# Designing a minibinder against a DUF956 family protein

A tyrosine sits in the middle of this binding site, offering a ring to pack against and a hydroxyl group for hydrogen bonds. It belongs to our target, a DUF956 family protein from Weissella. All structures here are computed, and every verdict on binding is a prediction rather than a measurement.

Target sequence: MAQETKQPELKAPANALLSPVNIQPGYLFYGTKGIEFRSNKGGYIIVPWEQVEYVSLEIILNVYYRGIIIKIKPNQKVSAGQPDMSGRTLEFVGGKPKRALPILQEHLAPDQIRHRLGVFARRKAKKS

Starting minibinder, 76 residues: NEEEKILEKVVFAMEDLVYRAEVEPLDEDEIEAAEKLSNMLMKLIKKLPVSAKELRKYKRLFRQFEEIFREYEANQ

The two are predicted to dock like this:
Amino acid sequence: MAQETKQPELKAPANALLSPVNIQPGYLFYGTKGIEFRSNKGGYIIVPWEQVEYVSLEIILNVYYRGIIIKIKPNQKVSAGQPDMSGRTLEFVGGKPKRALPILQEHLAPDQIRHRLGVFARRKAKKS
Amino acid sequence: NEEEKILEKVVFAMEDLVYRAEVEPLDEDEIEAAEKLSNMLMKLIKKLPVSAKELRKYKRLFRQFEEIFREYEANQ
């Protein structure tokens, strides 16, 4: 019997904003072990759930989920063949954050999931 | 003013959704967002002064959204 390859719970197109001049189109994969980004050019980044400090969902007007930001914990062990992503912030446009939200909730504590629209709305409402 | 800032965000999100639809068909959640944004745009342009140039842009967005909705319904 052939061994089943574990499929991601969600595969979504996304652009990784690696630097102001390095934007990589590809796909985000949300799975049981973590989040993986695969560039259309063949590179990839794997973030196990235990290495996630928090995620932030970008929401426009409390209606449109535009993107996802992943903050990686400091001082993480580096798997063979993977770059050290400790302490990094990974920014993605796309990635179907609304669809991803239940998956994130299965693997992360509620205080590890942030909503960016609330931050923008609070800045405007902070005048006293 | 605050309504003008909301209008800018609505337009930005609608343009972003048009691009996303070109990459991959929108799912039900994205269609729901598109419907809400289209309704918000309509309300805002009835309340705010809108130049002829801006109106042409908004009409184009409505046509693009009509096509997106039509394609979604055809695939149900």

The tyrosine is the target's Tyr64, a strand residue flanked by hydrophobic Ile60, Leu61 and Val63 and by positively charged Arg66. The binder's first helix runs along this stretch and reaches the target's Pro13. Its second helix covers Val63, while acidic residues in and just after the connecting loop face the target's Lys96, Lys98 and Arg99.

Each variant is made from the best design so far, called the template, and is compared with it.

## The acidic loop and its flanking helices

Asp29→Pro, near the start of the binder's second helix, is predicted to leave the complex about as stable as before. Aspartate packs against the target's Lys98 and forms a salt bridge with Arg99, whereas proline simply rests against both. Proline often fits the first turn of a helix, and the charge pair appears dispensable. The template is unchanged.

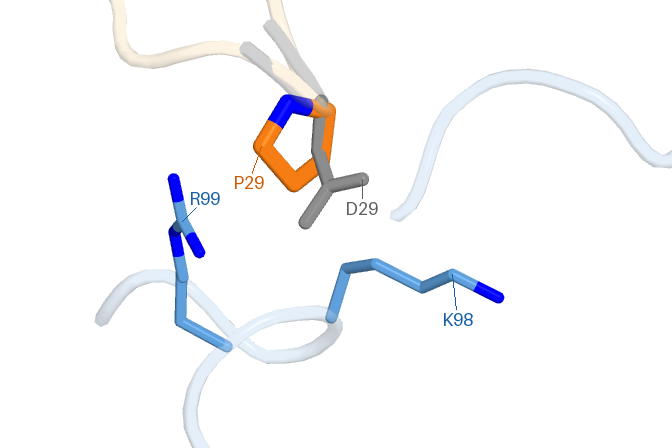
Asp29→Pro beside the target's Lys98 and Arg99, with the old side chain gray, the new one orange and target residues blue. In every panel, a dashed line is a polar contact in that particular model; the text follows the consensus of the predictions, so the two can differ.

Together, Asp16→Glu, Glu28→Gln and Leu37→Pro are predicted to destabilize the complex severely. In the template, Asp16 bonds to the target's Tyr64 and Arg66, Glu28 grazes Arg99, and Leu37 lies against Val63. The variant has no reliable placement on the target. Proline within the second helix is a plausible cause, since it interrupts backbone hydrogen bonding, but this variant cannot separate the mutations.

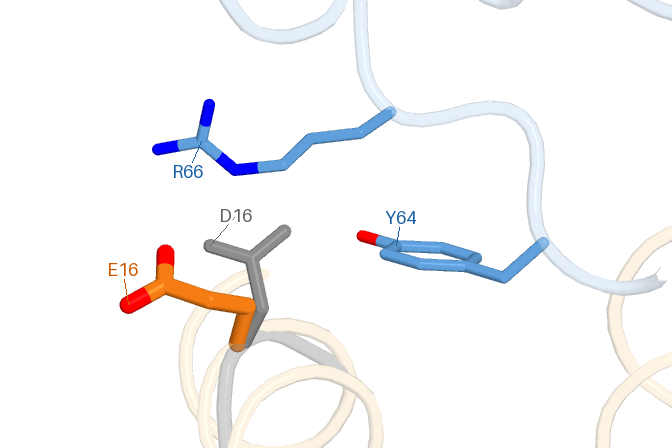
Asp16→Glu near the target's Tyr64 and Arg66, with the variant laid onto the template's pose.

## The helix faces around Tyr64

A large destabilization is predicted for Lys5→Tyr, Ala13→Tyr and Arg20→Met, combined in the first helix. Lys5 has no steady partner, but Ala13 sits against the target's Ile60 and Tyr64, and Arg20 hydrogen-bonds to Tyr64 and the backbone of Arg66. No trustworthy bound arrangement emerges. Crowding at position 13, the loss of polar bonds at position 20, or both could be responsible.

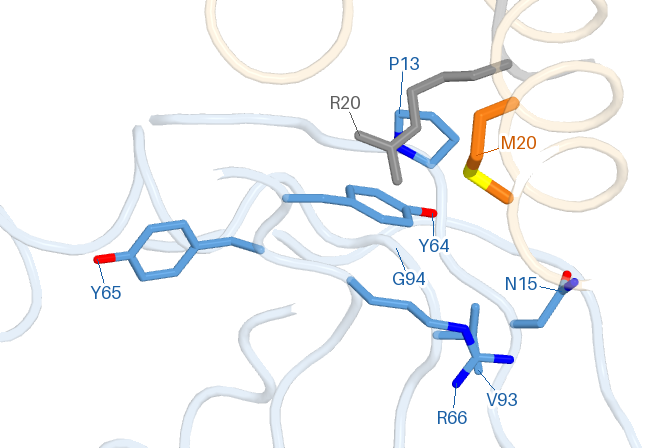
Arg20→Met among target residues including Pro13, Tyr64, Arg66 and Val93.

Ala33→Leu, in the second helix, is predicted to destabilize the complex strongly. Alanine touches the target's Tyr64, and leucine reaches Val63 as well. Across the binder, however, Val10 leaves the target's Leu61, while Tyr64 loses its packing with Leu17 and its hydrogen bond with Arg20. The larger side chain seems to act as a wedge that unseats the first helix.

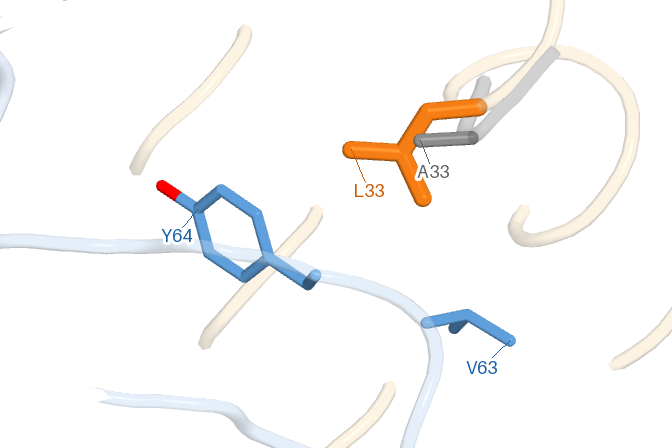
Ala33→Leu with the target's Val63 and Tyr64.

With Ala13→Val, the prediction is a less stable complex. Valine keeps alanine's contacts with the target's Ile60 and Tyr64, but the neighboring binder residue Phe12 loses touch with Ile60. Valine branches right beside the backbone, so it probably needs more room than this spot offers, and it also suits a helix less well.

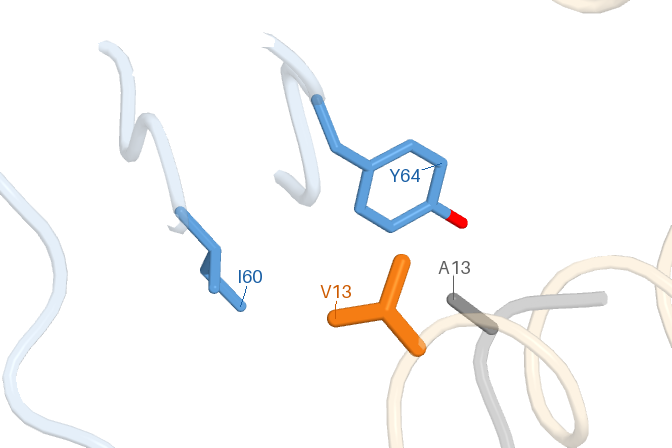
Ala13→Val with the target's Ile60 and Tyr64.

Ala33→Val is predicted to destabilize the complex, though less than leucine does. Valine also touches the target's Val63 and Tyr64, but here the losses fall around the loop: the binder's Asp27 and Asp29 stop packing against Arg99 and Lys98, respectively, and Glu30 loses its salt bridge to Lys96. A local gain in contact can evidently cost contacts elsewhere.

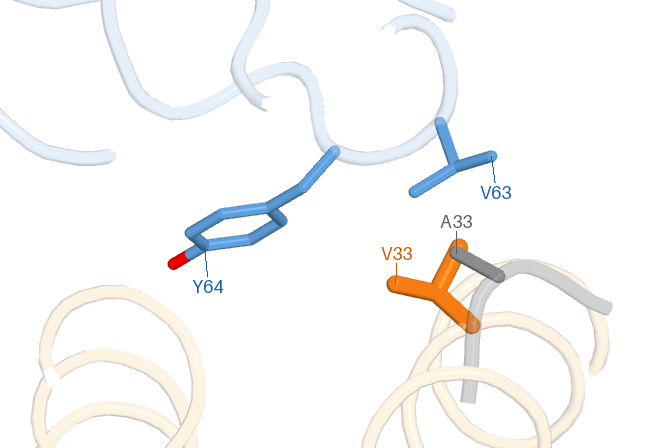
Ala33→Val beside the target's Val63 and Tyr64.

For Ala13→Leu, the predicted destabilization is large. Where alanine fits against the target's Ile60 and Tyr64, leucine leaves the binder without a dependable docked position. Taken with valine, this suggests a tight size limit, which could also account for the earlier variant carrying tyrosine here.

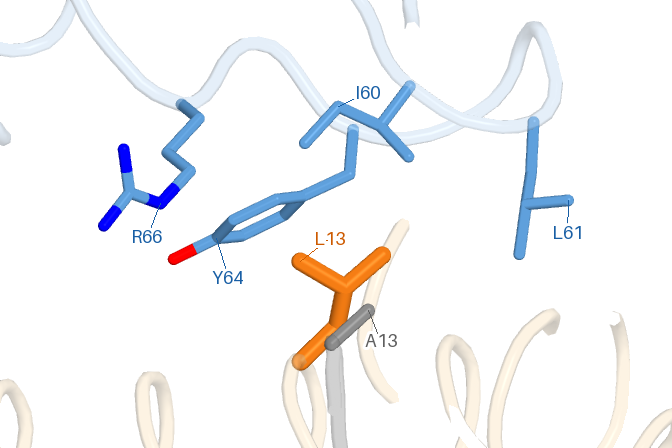
Ala13→Leu amid the target's Ile60, Leu61, Tyr64 and Arg66.

## The rim near Leu61 and the surface beyond

Ile6→Asn, early in the first helix, makes no appreciable difference to predicted stability. Isoleucine only brushes the target's loop residue Leu61. Asparagine settles against it, and the binder's Met40 gains contact with Val63. These additions at the rim seem to count for little, and the mutation is not kept.

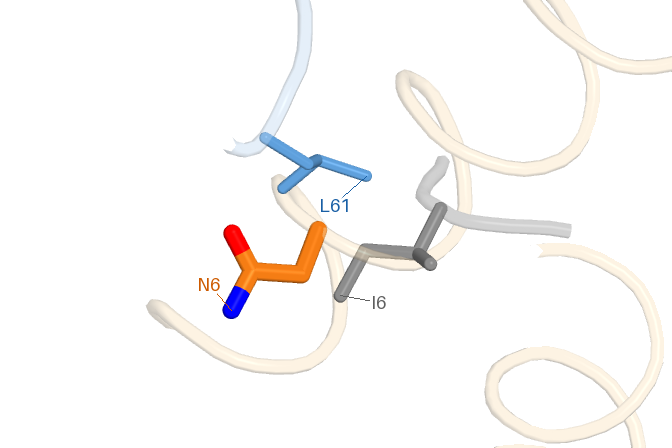
Ile6→Asn next to the target's Leu61.

Met42→Arg, in the second helix, is predicted to stabilize the complex. Neither side chain has a lasting contact with the target, so the contacts do not explain the gain. An effect on the binder's own fold or surface charge is possible. This variant becomes the template.

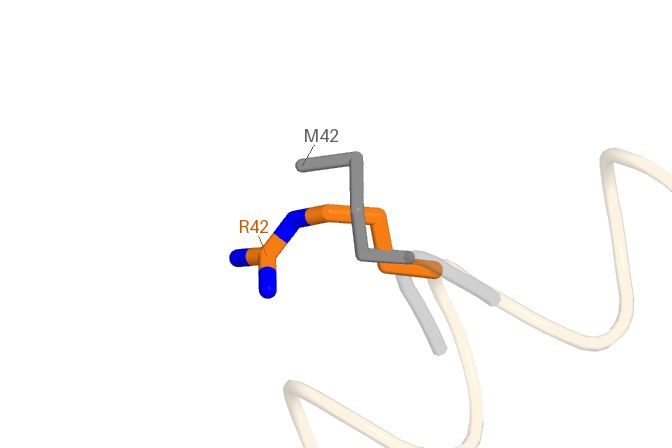
Met42→Arg, with no target residue close enough to be drawn.

## Side chains bordering Tyr64 and Lys96

Leu17→Phe, in the first helix, is predicted to destabilize the complex. Both residues pack against the target's Tyr64. Although the binder's Asp27 gains contact with Lys96, Phe12 loses Arg66, Arg20 loses its bond to the Arg66 backbone, and Val23 leaves Pro13. The rigid ring probably fits only by displacing its own helix.

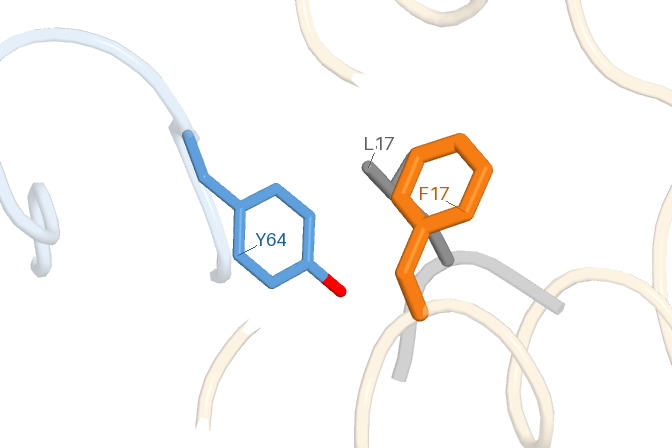
Leu17→Phe against the target's Tyr64.

Ala33→Gly brings a large predicted destabilization. In the current template, alanine touches the target's Val63 and Tyr64, whereas glycine scarcely reaches Val63. The binder's Lys9 picks up Phe120, but Arg20 loses the Arg66 backbone and Val23 loses Pro13. Glycine removes a packing methyl group and tends to loosen helices. Since larger residues also fare worse, alanine appears to match the available space.

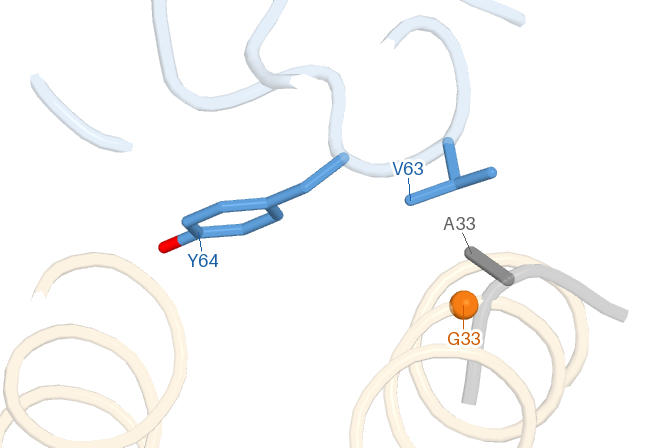
Ala33→Gly with the target's Val63 and Tyr64.

The charge reversal Glu30→Arg, in the second helix, is predicted to destabilize the complex. The salt bridge to the target's Lys96 disappears, and arginine only skims Tyr64. The binder shifts, with Arg20 leaving Tyr64 and the Arg66 backbone for Val93. Repulsion from the target's basic patch may drive this movement.

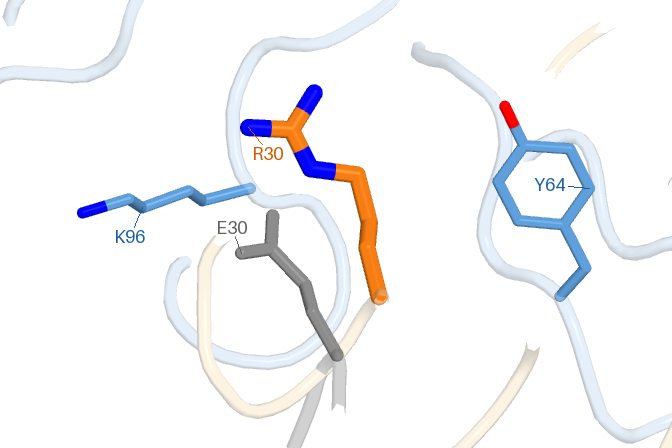
Glu30→Arg near the target's Tyr64 and Lys96.

## The first helix and the surface around Pro13

Predicted stability holds steady with Glu15→Lys. Neither residue at this first-helix position engages the target consistently, which probably explains why a charge reversal is tolerated here. The template keeps glutamate.

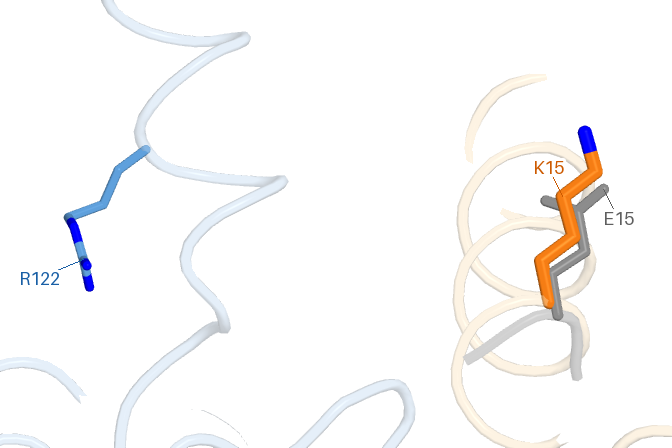
Glu15→Lys with the target's Arg122.

The combination of Arg20→Trp, Leu26→Asp and Phe62→Leu is predicted to stabilize the complex. Position 20 gives up its hydrogen bonds to the target's Tyr64 and Arg66, and tryptophan instead spreads over Pro13, Ala14, Asn15, Val93 and Gly94. A broad ring plausibly suits this patch of small, mostly nonpolar residues. Positions 26, in the loop, and 62, in the third helix, make no steady target contact before or after.

The charge pairs rearrange too. The binder's Glu24 replaces Glu30 as the partner of Lys96, Glu32 pairs with Lys98, and Asp27 stops packing against Arg99. Tryptophan is the most visible change, but its contribution is not isolated. All three mutations enter the template.

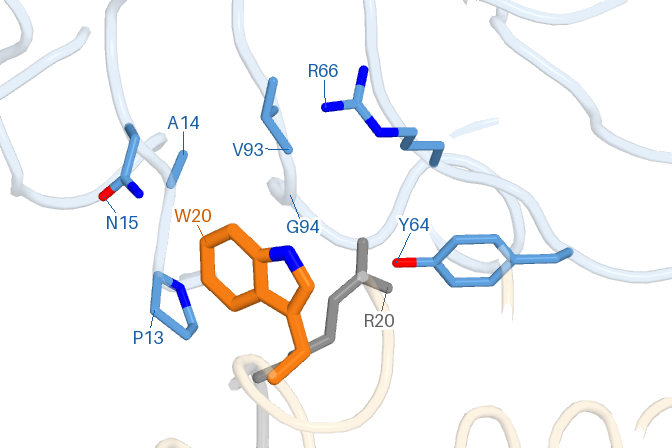
Arg20→Trp among the target's Pro13, Ala14, Asn15, Tyr64, Arg66, Val93 and Gly94.

## Along the stretch from Ile60 to Arg66

Glu8→Gly is predicted neither to stabilize nor to destabilize the complex noticeably. This first-helix position has no regular target partner in either form, so glycine removes no interface packing, in contrast to position 33. It is not carried forward.

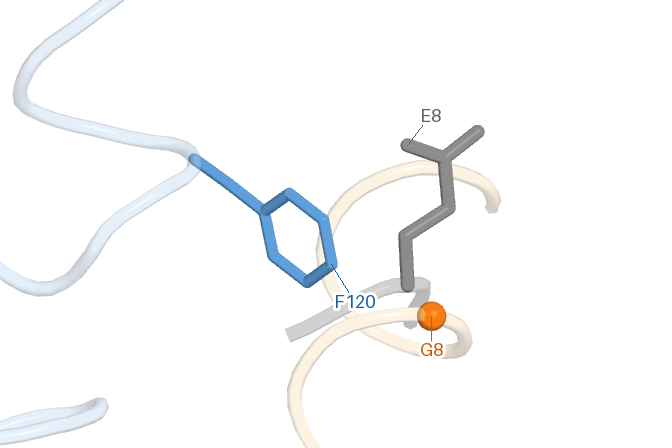
Glu8→Gly with the target's Phe120.

Leu37→Ser is predicted to destabilize the complex sharply. Leucine covers the target's Val63 from the second helix, and with serine the binder can no longer be placed with confidence. A short polar side chain is presumably a poor substitute at this hydrophobic contact. The earlier variant with proline here may have suffered the same loss.

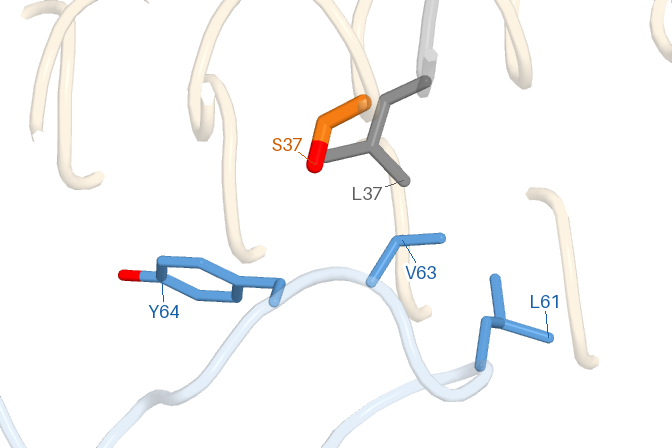
Leu37→Ser near the target's Leu61, Val63 and Tyr64, with the variant laid onto the template's pose.

After Lys9→Trp, the complex has much the same predicted stability. Lysine already leans on the target's Leu61, and tryptophan extends to Ile60 and Val119 as well. Covering more surface is apparently not enough at this end of the first helix, and lysine stays.

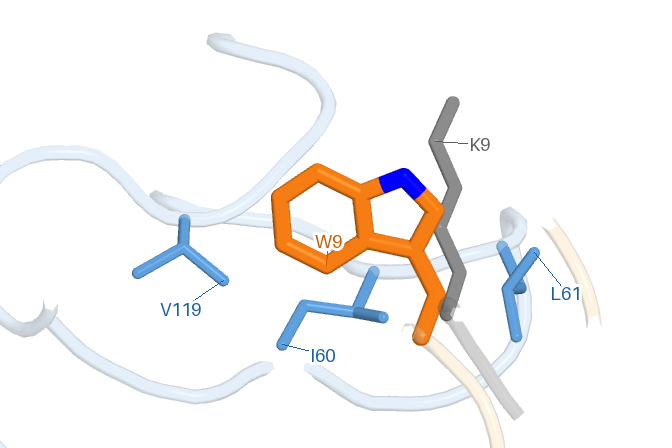
Lys9→Trp with the target's Ile60, Leu61 and Val119.

Glu15→Asp, Leu17→Ile and Tyr19→Val, all in the first helix, together leave predicted stability essentially unchanged. Position 15 still lacks a steady partner, and isoleucine preserves leucine's packing against the target's Tyr64. Tyr19 lightly touches Asn15, whereas valine meets Lys126, and the binder's Phe12 gains Arg122. Position 17 seems to accept another aliphatic residue, although opposing effects could cancel. The template remains as it is.

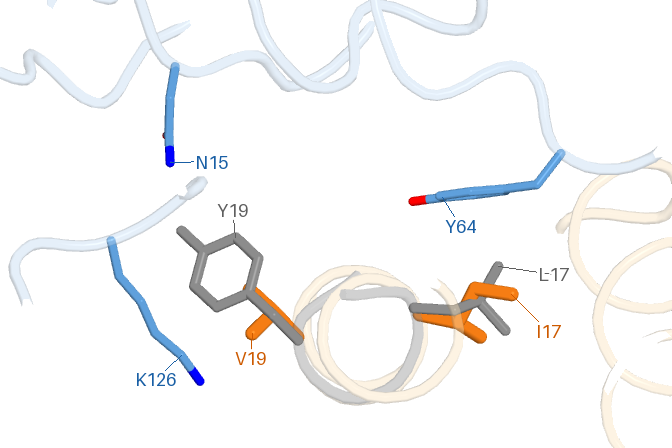
Tyr19→Val and Leu17→Ile with the target's Asn15, Tyr64 and Lys126.

On its own, Asp16→Glu is predicted to stabilize the complex. Both acids pack against the target's Tyr64 and Arg66, hydrogen-bonding to the first and forming a salt bridge with the second. Meanwhile the binder's Trp20 loses Asn15 and Ala33 loses Tyr64, so the contacts alone do not explain the gain. The extra methylene may allow better bond geometry. The mutation is kept, and it suggests that the earlier variant containing it suffered from its other mutations, although the template was different then.

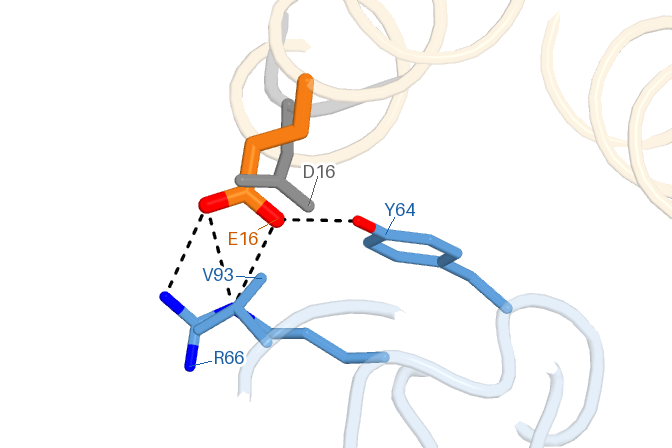
Asp16→Glu with the target's Tyr64, Arg66 and Val93.

## The whole interface

The best design carries Asp16→Glu, Arg20→Trp, Leu26→Asp, Met42→Arg and Phe62→Leu, and its complex is predicted to be far more stable than the starting one.

Final sequence: NEEEKILEKVVFAMEELVYWAEVEPDDEDEIEAAEKLSNMLRKLIKKLPVSAKELRKYKRLLRQFEEIFREYEANQ

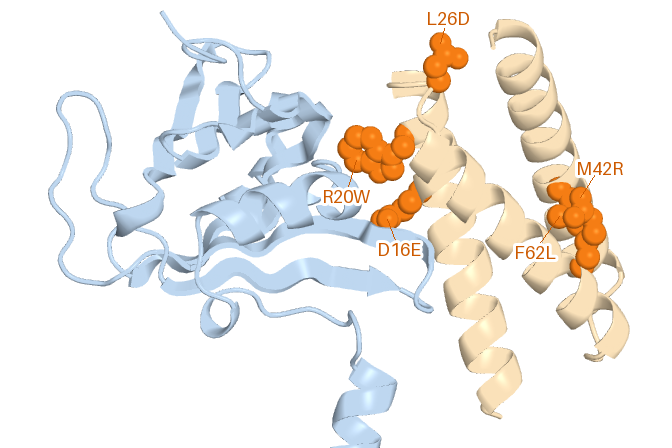
The final complex, with the target pale blue, the binder pale orange and side chains that differ from the start shown as orange spheres.

The predictions favor a binder that fits closely around the target's Tyr64. At binder position 16, they favor an acid, preferably glutamate, that engages both Tyr64 and Arg66. They favor alanine at positions 13 and 33, an aliphatic residue at 17 against Tyr64, and leucine at 37 against Val63. The best design also lays Phe12 against Ile60 and Arg66, spreads Trp20 over the patch around Pro13 and Val93, and pairs Glu24 and Asp29 with Lys96 and Arg99. Tryptophan is supported only as part of a combination, and the charge at position 29 appears optional.

The changes to avoid, by these predictions, are extra bulk at positions 13 and 33, glycine at 33, phenylalanine at 17, serine and probably proline at 37, and arginine at 30. Added contact near the target's Leu61 brings no clear predicted benefit, so keeping both helices seated at the center of the site appears to matter more.